# Substitutions in a minibinder against the let-653 Apple domain

The target is the Apple domain of protein let-653 from *Caenorhabditis elegans*.

Target sequence: CSGEYAFTYLSDRYMDQKSVIKWTTKANLEECLSDCLDEKSFECRSISFNRTDGGCHMSKDSQISRPEAIRLNNNPNYRIDYYENNC

Starting minibinder: GKYGFKIDKKERKIYLILEEGGEEIVLLELNLKKKGIEIIAKNEEFMKSPKAYELVENIFAKPKNKKEFVKKLIKFVKSKEEAEKVADEIFNN

Here is the predicted structure of the unmutated complex.
């Protein structure tokens, strides 16, 4: 895409650890999404953001490339959601 | 454990390595940030193992203090001295 990006949102989902390439901590969701868009060492297609601790996990995979890697969060103490780049 | 480290003080990077057959295999790249450690996976086979999960999620992702970090890390590395060297880089700057 050559303009603003939009992210598809899946509540209470996260990318399986085996598909995560980068782990970092961000103050909020917007910073995590921005970091994914700015990532240069791999093509960041999705993130999993933990609202509890700011965990920002980035992957080159999405529902298109690895739908089976997207997991349902069964732990009620975790506030983690999945976002993927529409482009 | 058999894991070792390479430390680049100037670039604020630490590499987790495995020596195998005279070769060094880089497993993780750790970028030391003001707010914590940024972790980049460098080896897909390593990332499939339970050891990778513990190292990434339980040790490197949110280090709390030097003593706890060394205690957890020493199980995976060749010596306590190596674990302490890594902890020094993470916590003393």
């Amino acid at each position: 895409c050559s303009g603003e990006y939009a992210f598809t949102y899946l509540s209470d989902r996260y990318m399986d650890q085996k598909s995560v390439i980068k782990w970092t901590t961000k103050a909020n969701l917007e910073e995590c999404l921005s970091d994914c868009l700015d990532e240069k060492s791999f093509e960041c297609r999705s993130i999993s953001f933990n609202r509890t601790d700011g965990g920002c996990h980035m992957s080159k995979d999405s529902q298109i490339s690895r739908p089976e890697a997207i997991r349902l969060n069964n732990n009620p103490n975790y506030r983690i959601d999945y976002y993927e780049n529409n482009c | 454990g058999k894991y070792g480290f390479k430390i680049d003080k100037k670039e604020r990077k630490i590499y987790l390595i495995l020596e195998e057959g005279g070769e060094e295999i880089v497993l993780l790249e750790l970028n030391l940030k003001k707010k914590g450690i940024e972790i980049i996976a460098k080896n897909e086979e390593f990332m499939k193992s339970p050891k990778a999960y513990e190292l990434v999620e339980n040790i490197f992702a949110k280090p709390k203090n030097k003593k706890e970090f060394v205690k957890k890390l020493i199980k995976f590395v060749k010596s306590k001295e190596e674990a302490e060297k890594v902890a020094d880089e993470i916590f003393n700057n």

All structures and binding outcomes here are computer predictions, not measurements.

## Trial 1: E38T

What happens when threonine replaces E38, on the binder's fourth strand?

Result: The substitution is predicted to impair binding severely, and the starting design remains the baseline. E38 lies against target K22 and T24 and forms a salt bridge with K22, though it is also near the like-charged target D35. With T38, the binder cannot be placed reliably. A short, neutral side chain cannot keep the bridge, which probably matters more than relief from repulsion.

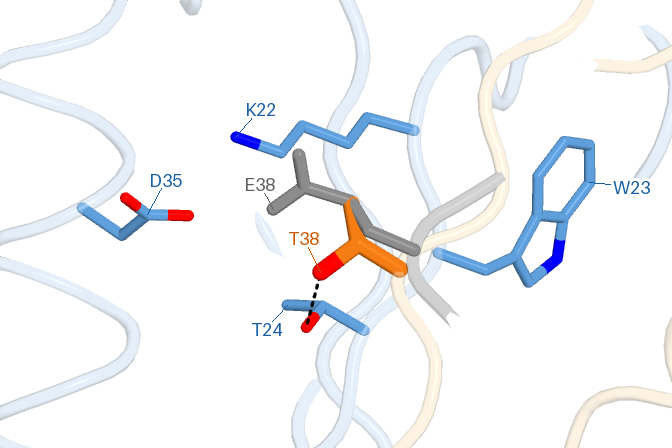
E38T near target K22, W23, T24 and D35, with the old side chain gray, the new one orange and target residues blue. Each close-up shows one of several predicted models, with close polar atoms joined by dashes; a bond that most other predictions lack is treated as absent in the text.

## Trial 2: M47G

How does the binder fare with glycine in place of M47, in its first helix?

Result: It is predicted to bind far more weakly, so M47 stays. Methionine rests against target W23, whereas the glycine variant has no dependable bound structure. Removing the side chain likely uncovers part of the tryptophan ring, and glycine may also loosen the helix.

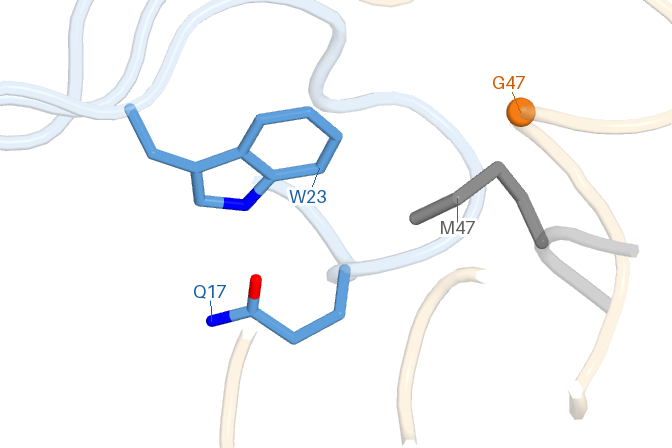
M47G beside target Q17 and W23.

## Trial 3: K48D

What does reversing the charge of binder K48, also in the first helix, do?

Result: K48D is predicted to improve binding and joins the baseline. The lysine only grazes target K18, while aspartate settles against it. Removing a positive charge beside K18 plausibly outweighs approaching the acidic target D16. Elsewhere, binder E44 switches its salt bridge from target K60 to R66, and binder E38 loses contact with target T24.

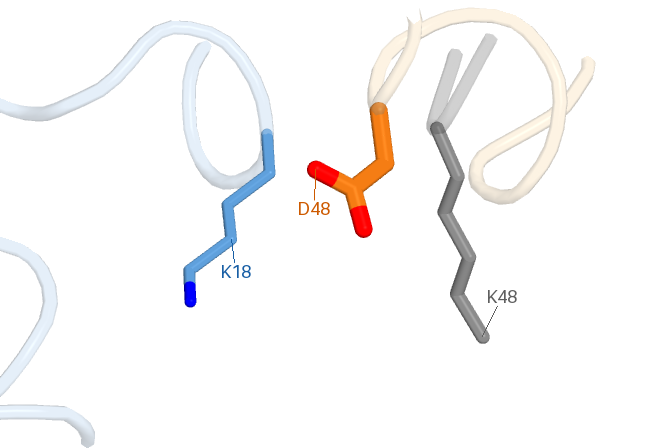
K48D with target K18.

## Trial 4: M47T

What follows if binder M47 becomes threonine?

Result: Predicted binding is essentially unchanged, and the baseline keeps methionine. Both residues touch target W23 and make a backbone hydrogen bond to target Q17, and threonine also leans against Q17. Binder E38 regains target T24, while binder E57 loses its hydrogen bond to W23. Taken with M47G, this suggests that the position needs a side chain against W23, but not necessarily a long one.

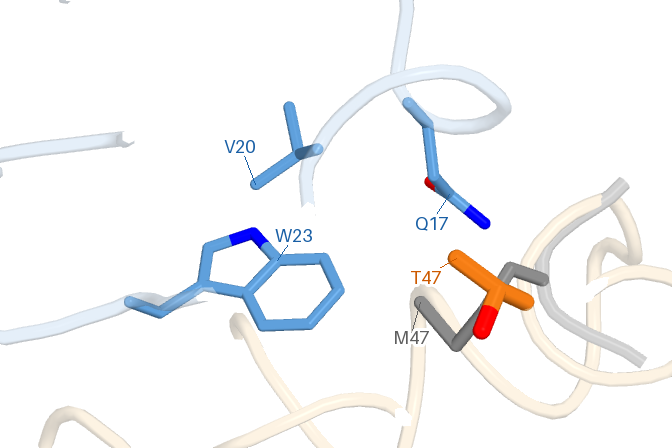
M47T among target Q17, V20 and W23.

## Trial 5: V56I

How does enlarging V56 to isoleucine, in the binder's second helix, affect the complex?

Result: Its predicted stability is about the same, so valine stays. Either branched, hydrophobic side chain meets target W23, and the extra carbon apparently fits without adding much. Binder Y53 gains a backbone hydrogen bond to target Q17, with no evident net benefit.

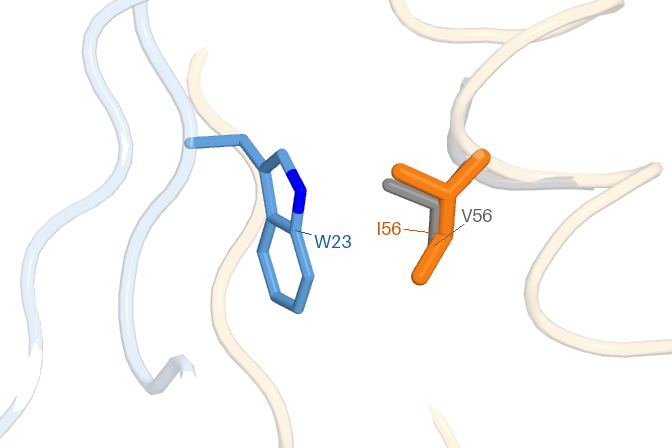
V56I next to target W23.

## Trial 6: Y53L

What is the effect of exchanging Y53, in the same binder helix, for leucine?

Result: The exchange is predicted to destabilize the complex and is dropped. Both side chains contact target Q17, so the local contacts do not explain the difference. Binder E57 loses its hydrogen bond to target W23, and binder K62 trades its salt bridge with target D53 for a hydrogen bond to that residue's backbone. These shifts, or the loss of tyrosine's reach and polar tip, may be responsible.

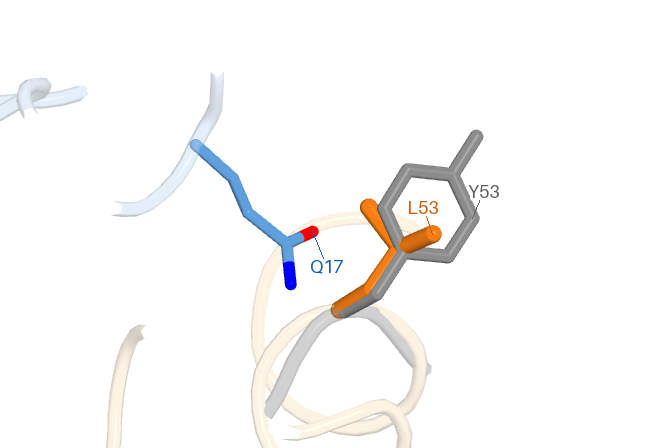
Y53L beside target Q17.

## Trial 7: E57F

Suppose E57, in the binder's second helix, becomes phenylalanine. How does binding respond?

Result: Much weaker binding is predicted, and the baseline stands. Glutamate hydrogen-bonds to target W23 and H57, while the variant yields no trustworthy arrangement of the two chains. Phenylalanine cannot make those bonds. Since M47T loses the W23 bond at no net cost, the ring's bulk or the missing H57 bond may matter more.

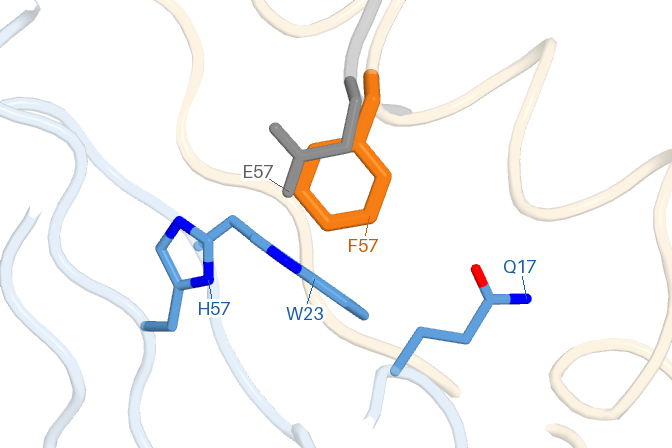
E57F with target Q17, W23 and H57.

## Trial 8: I39M

What comes of replacing I39, on the binder's fourth strand, with methionine?

Result: I39M is predicted to stabilize the complex greatly and is carried forward with K48D. Both residues hydrogen-bond backbone to backbone with target W23 and lie against it. Around them, binder E38 gains contact and a hydrogen bond with target T24, binder A52 gains a backbone hydrogen bond to target Q17, and binder E57 loses its bond to W23. Flexible, unbranched methionine may let the binder seat itself better around the tryptophan.

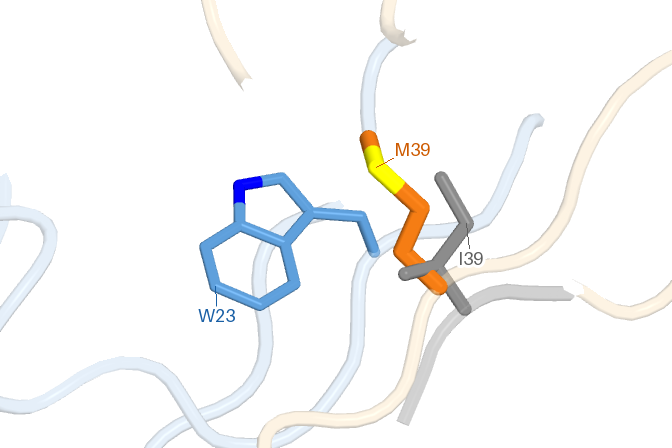
I39M alongside target W23.

## Trial 9: D48Y

How does tyrosine compare with aspartate at binder position 48?

Result: Tyrosine is predicted to impair binding sharply, so D48 remains. Y48 still touches target K18, avoids the like-charge pairing with target D16 and hydrogen-bonds to target R66. However, binder E44 loses its salt bridge with R66, binder M47 loses its hold on target Q17, and binder E38 nears the acidic target D35. The large ring seems to make its new bond at its neighbours' expense.

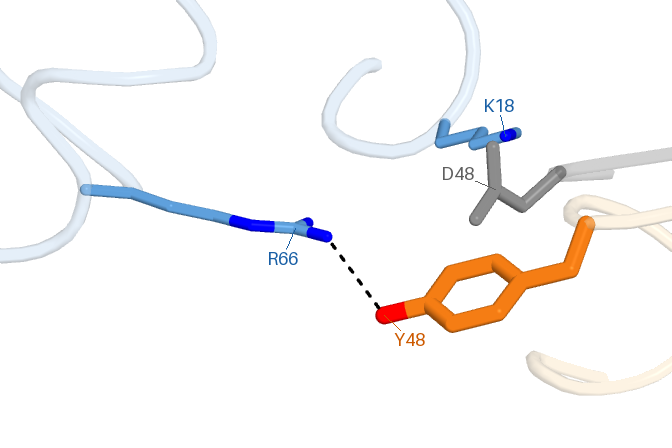
D48Y near target K18 and R66.

## Trial 10: I40W

What does tryptophan do in place of I40, on the binder's fourth strand?

Result: The variant is predicted to bind about as tightly as the baseline and is not adopted. Isoleucine merely brushes target I21 and K22, whereas tryptophan presses against both and reaches target S41 and F42. Binder E57 and K62 gain hydrogen bonds, but binder E38 loses its contact and hydrogen bond with target T24. The gains and losses may cancel.

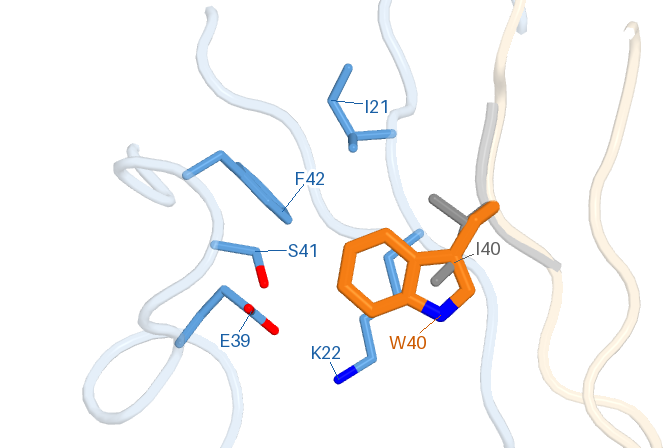
I40W with target I21, K22, E39, S41 and F42.

## Trial 11: V56W

What if tryptophan instead replaces binder V56?

Result: This substitution is predicted to impair binding, leaving the baseline as it is. Valine touches target Q17 and W23. Tryptophan keeps W23 but exchanges Q17 for target T24, while binder E38 loses its hold on T24 and binder A41 loses contact with W23. Given that isoleucine is tolerated, the site appears to accept a little extra volume, but not a large ring system.

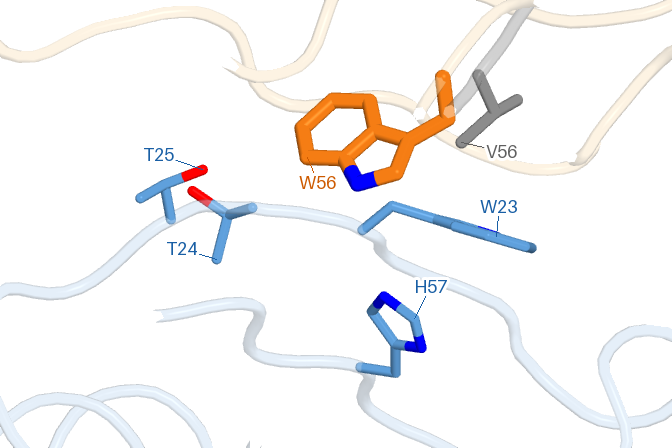
V56W near target W23, T24, T25 and H57, with the old binder overlaid on the new pose.

## Trial 12: E44D

Does shortening E44 to aspartate, in the binder's first helix, alter binding?

Result: The complex is predicted to be strongly destabilized, and E44 is retained. Glutamate forms a salt bridge with target R66, whereas aspartate pairs with target K60. Binder D48 takes over R66 and leaves target D16, but binder A41 loses contact with target W23 and binder M47 loses its backbone hydrogen bond to target Q17. Because the charge is unchanged, glutamate's reach is probably what keeps the helix well placed.

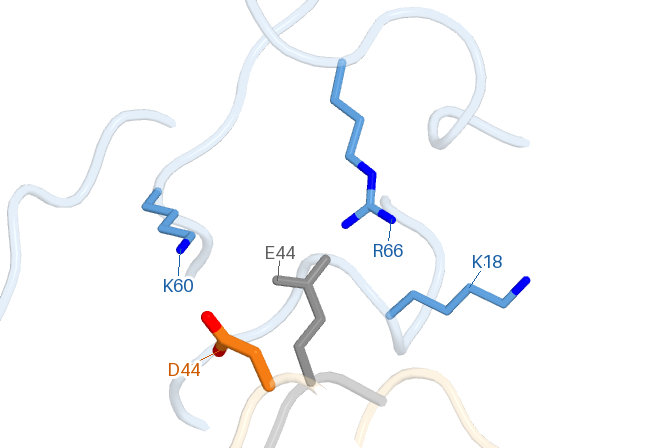
E44D among target K18, K60 and R66.

## Trial 13: A41W

How does the binder respond when A41, on its fourth strand, becomes tryptophan?

Result: It is predicted to bind much more weakly, so alanine stays. A41 shares a backbone hydrogen bond with target I21 and nestles against I21 and W23. No reliable complex emerges for W41. Backbone pairing holds the chains close here, likely leaving too little room for so large a side chain.

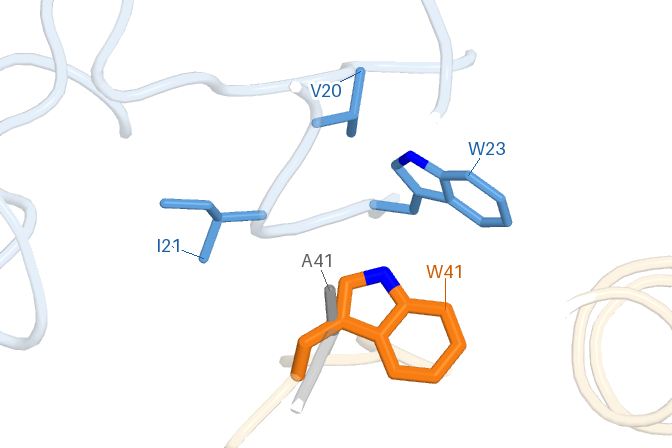
A41W beside target V20, I21 and W23.

## Trial 14: Y53R

What is the outcome of putting arginine in place of binder Y53?

Result: Y53R is predicted to improve binding slightly and enters the baseline. In the preceding baseline, tyrosine touches target D16 and Q17 and hydrogen-bonds to D16. Arginine replaces these contacts with a salt bridge to D16, and the complementary charge perhaps just outweighs the lost packing. Together with Y53L, this points to a preference for a long side chain with a polar end.

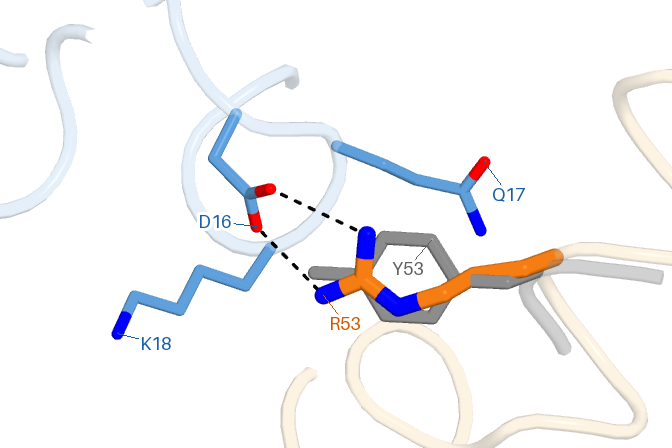
Y53R near target D16, Q17 and K18.

## The design with I39M, K48D and Y53R

The best design overall carries these three substitutions. It is predicted to bind far more tightly than the starting design, and its interface is modelled with confidence.

Final minibinder: GKYGFKIDKKERKIYLILEEGGEEIVLLELNLKKKGIEMIAKNEEFMDSPKARELVENIFAKPKNKKEFVKKLIKFVKSKEEAEKVADEIFNN

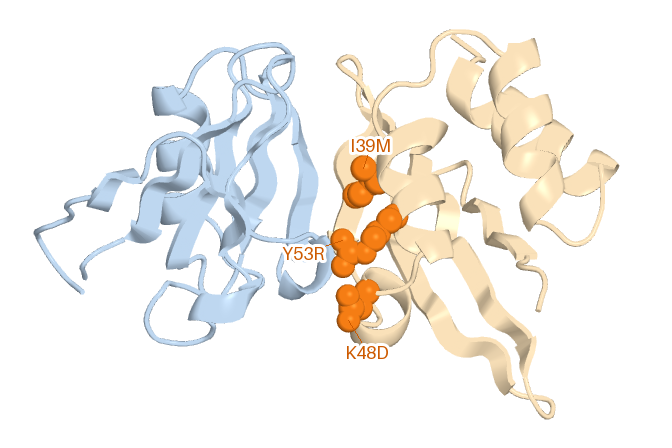
The whole final complex, with the target pale blue, the binder pale orange and the side chains changed by I39M, K48D and Y53R as orange spheres.

## What this target wants from a binder

The predictions favor a binder strand paired with the target's backbone at I21 and W23, and side chains gathered around W23. On the binder, that means flexible methionine at 39, small alanine at 41, methionine or threonine at 47, and valine or isoleucine at 56. Backbone hydrogen bonds from binder positions 47 and 52 engage target Q17.

Around this core, they favor complementary charges with suitable reach: binder E38 with target K22, binder E44 with target R66 and, by a small margin, binder R53 with target D16. Binder K62 also pairs with target D53, though no substitution tests it. Beside target K18, binder position 48 does better with aspartate than with lysine or tyrosine.

The predictions argue against shortening the binder's glutamates at 38 and 44, glycine at 47, leucine at 53, and bulky aromatic rings at 41, 48, 56 or 57. Extra contact alone, as with tryptophan at 40, brings no predicted gain.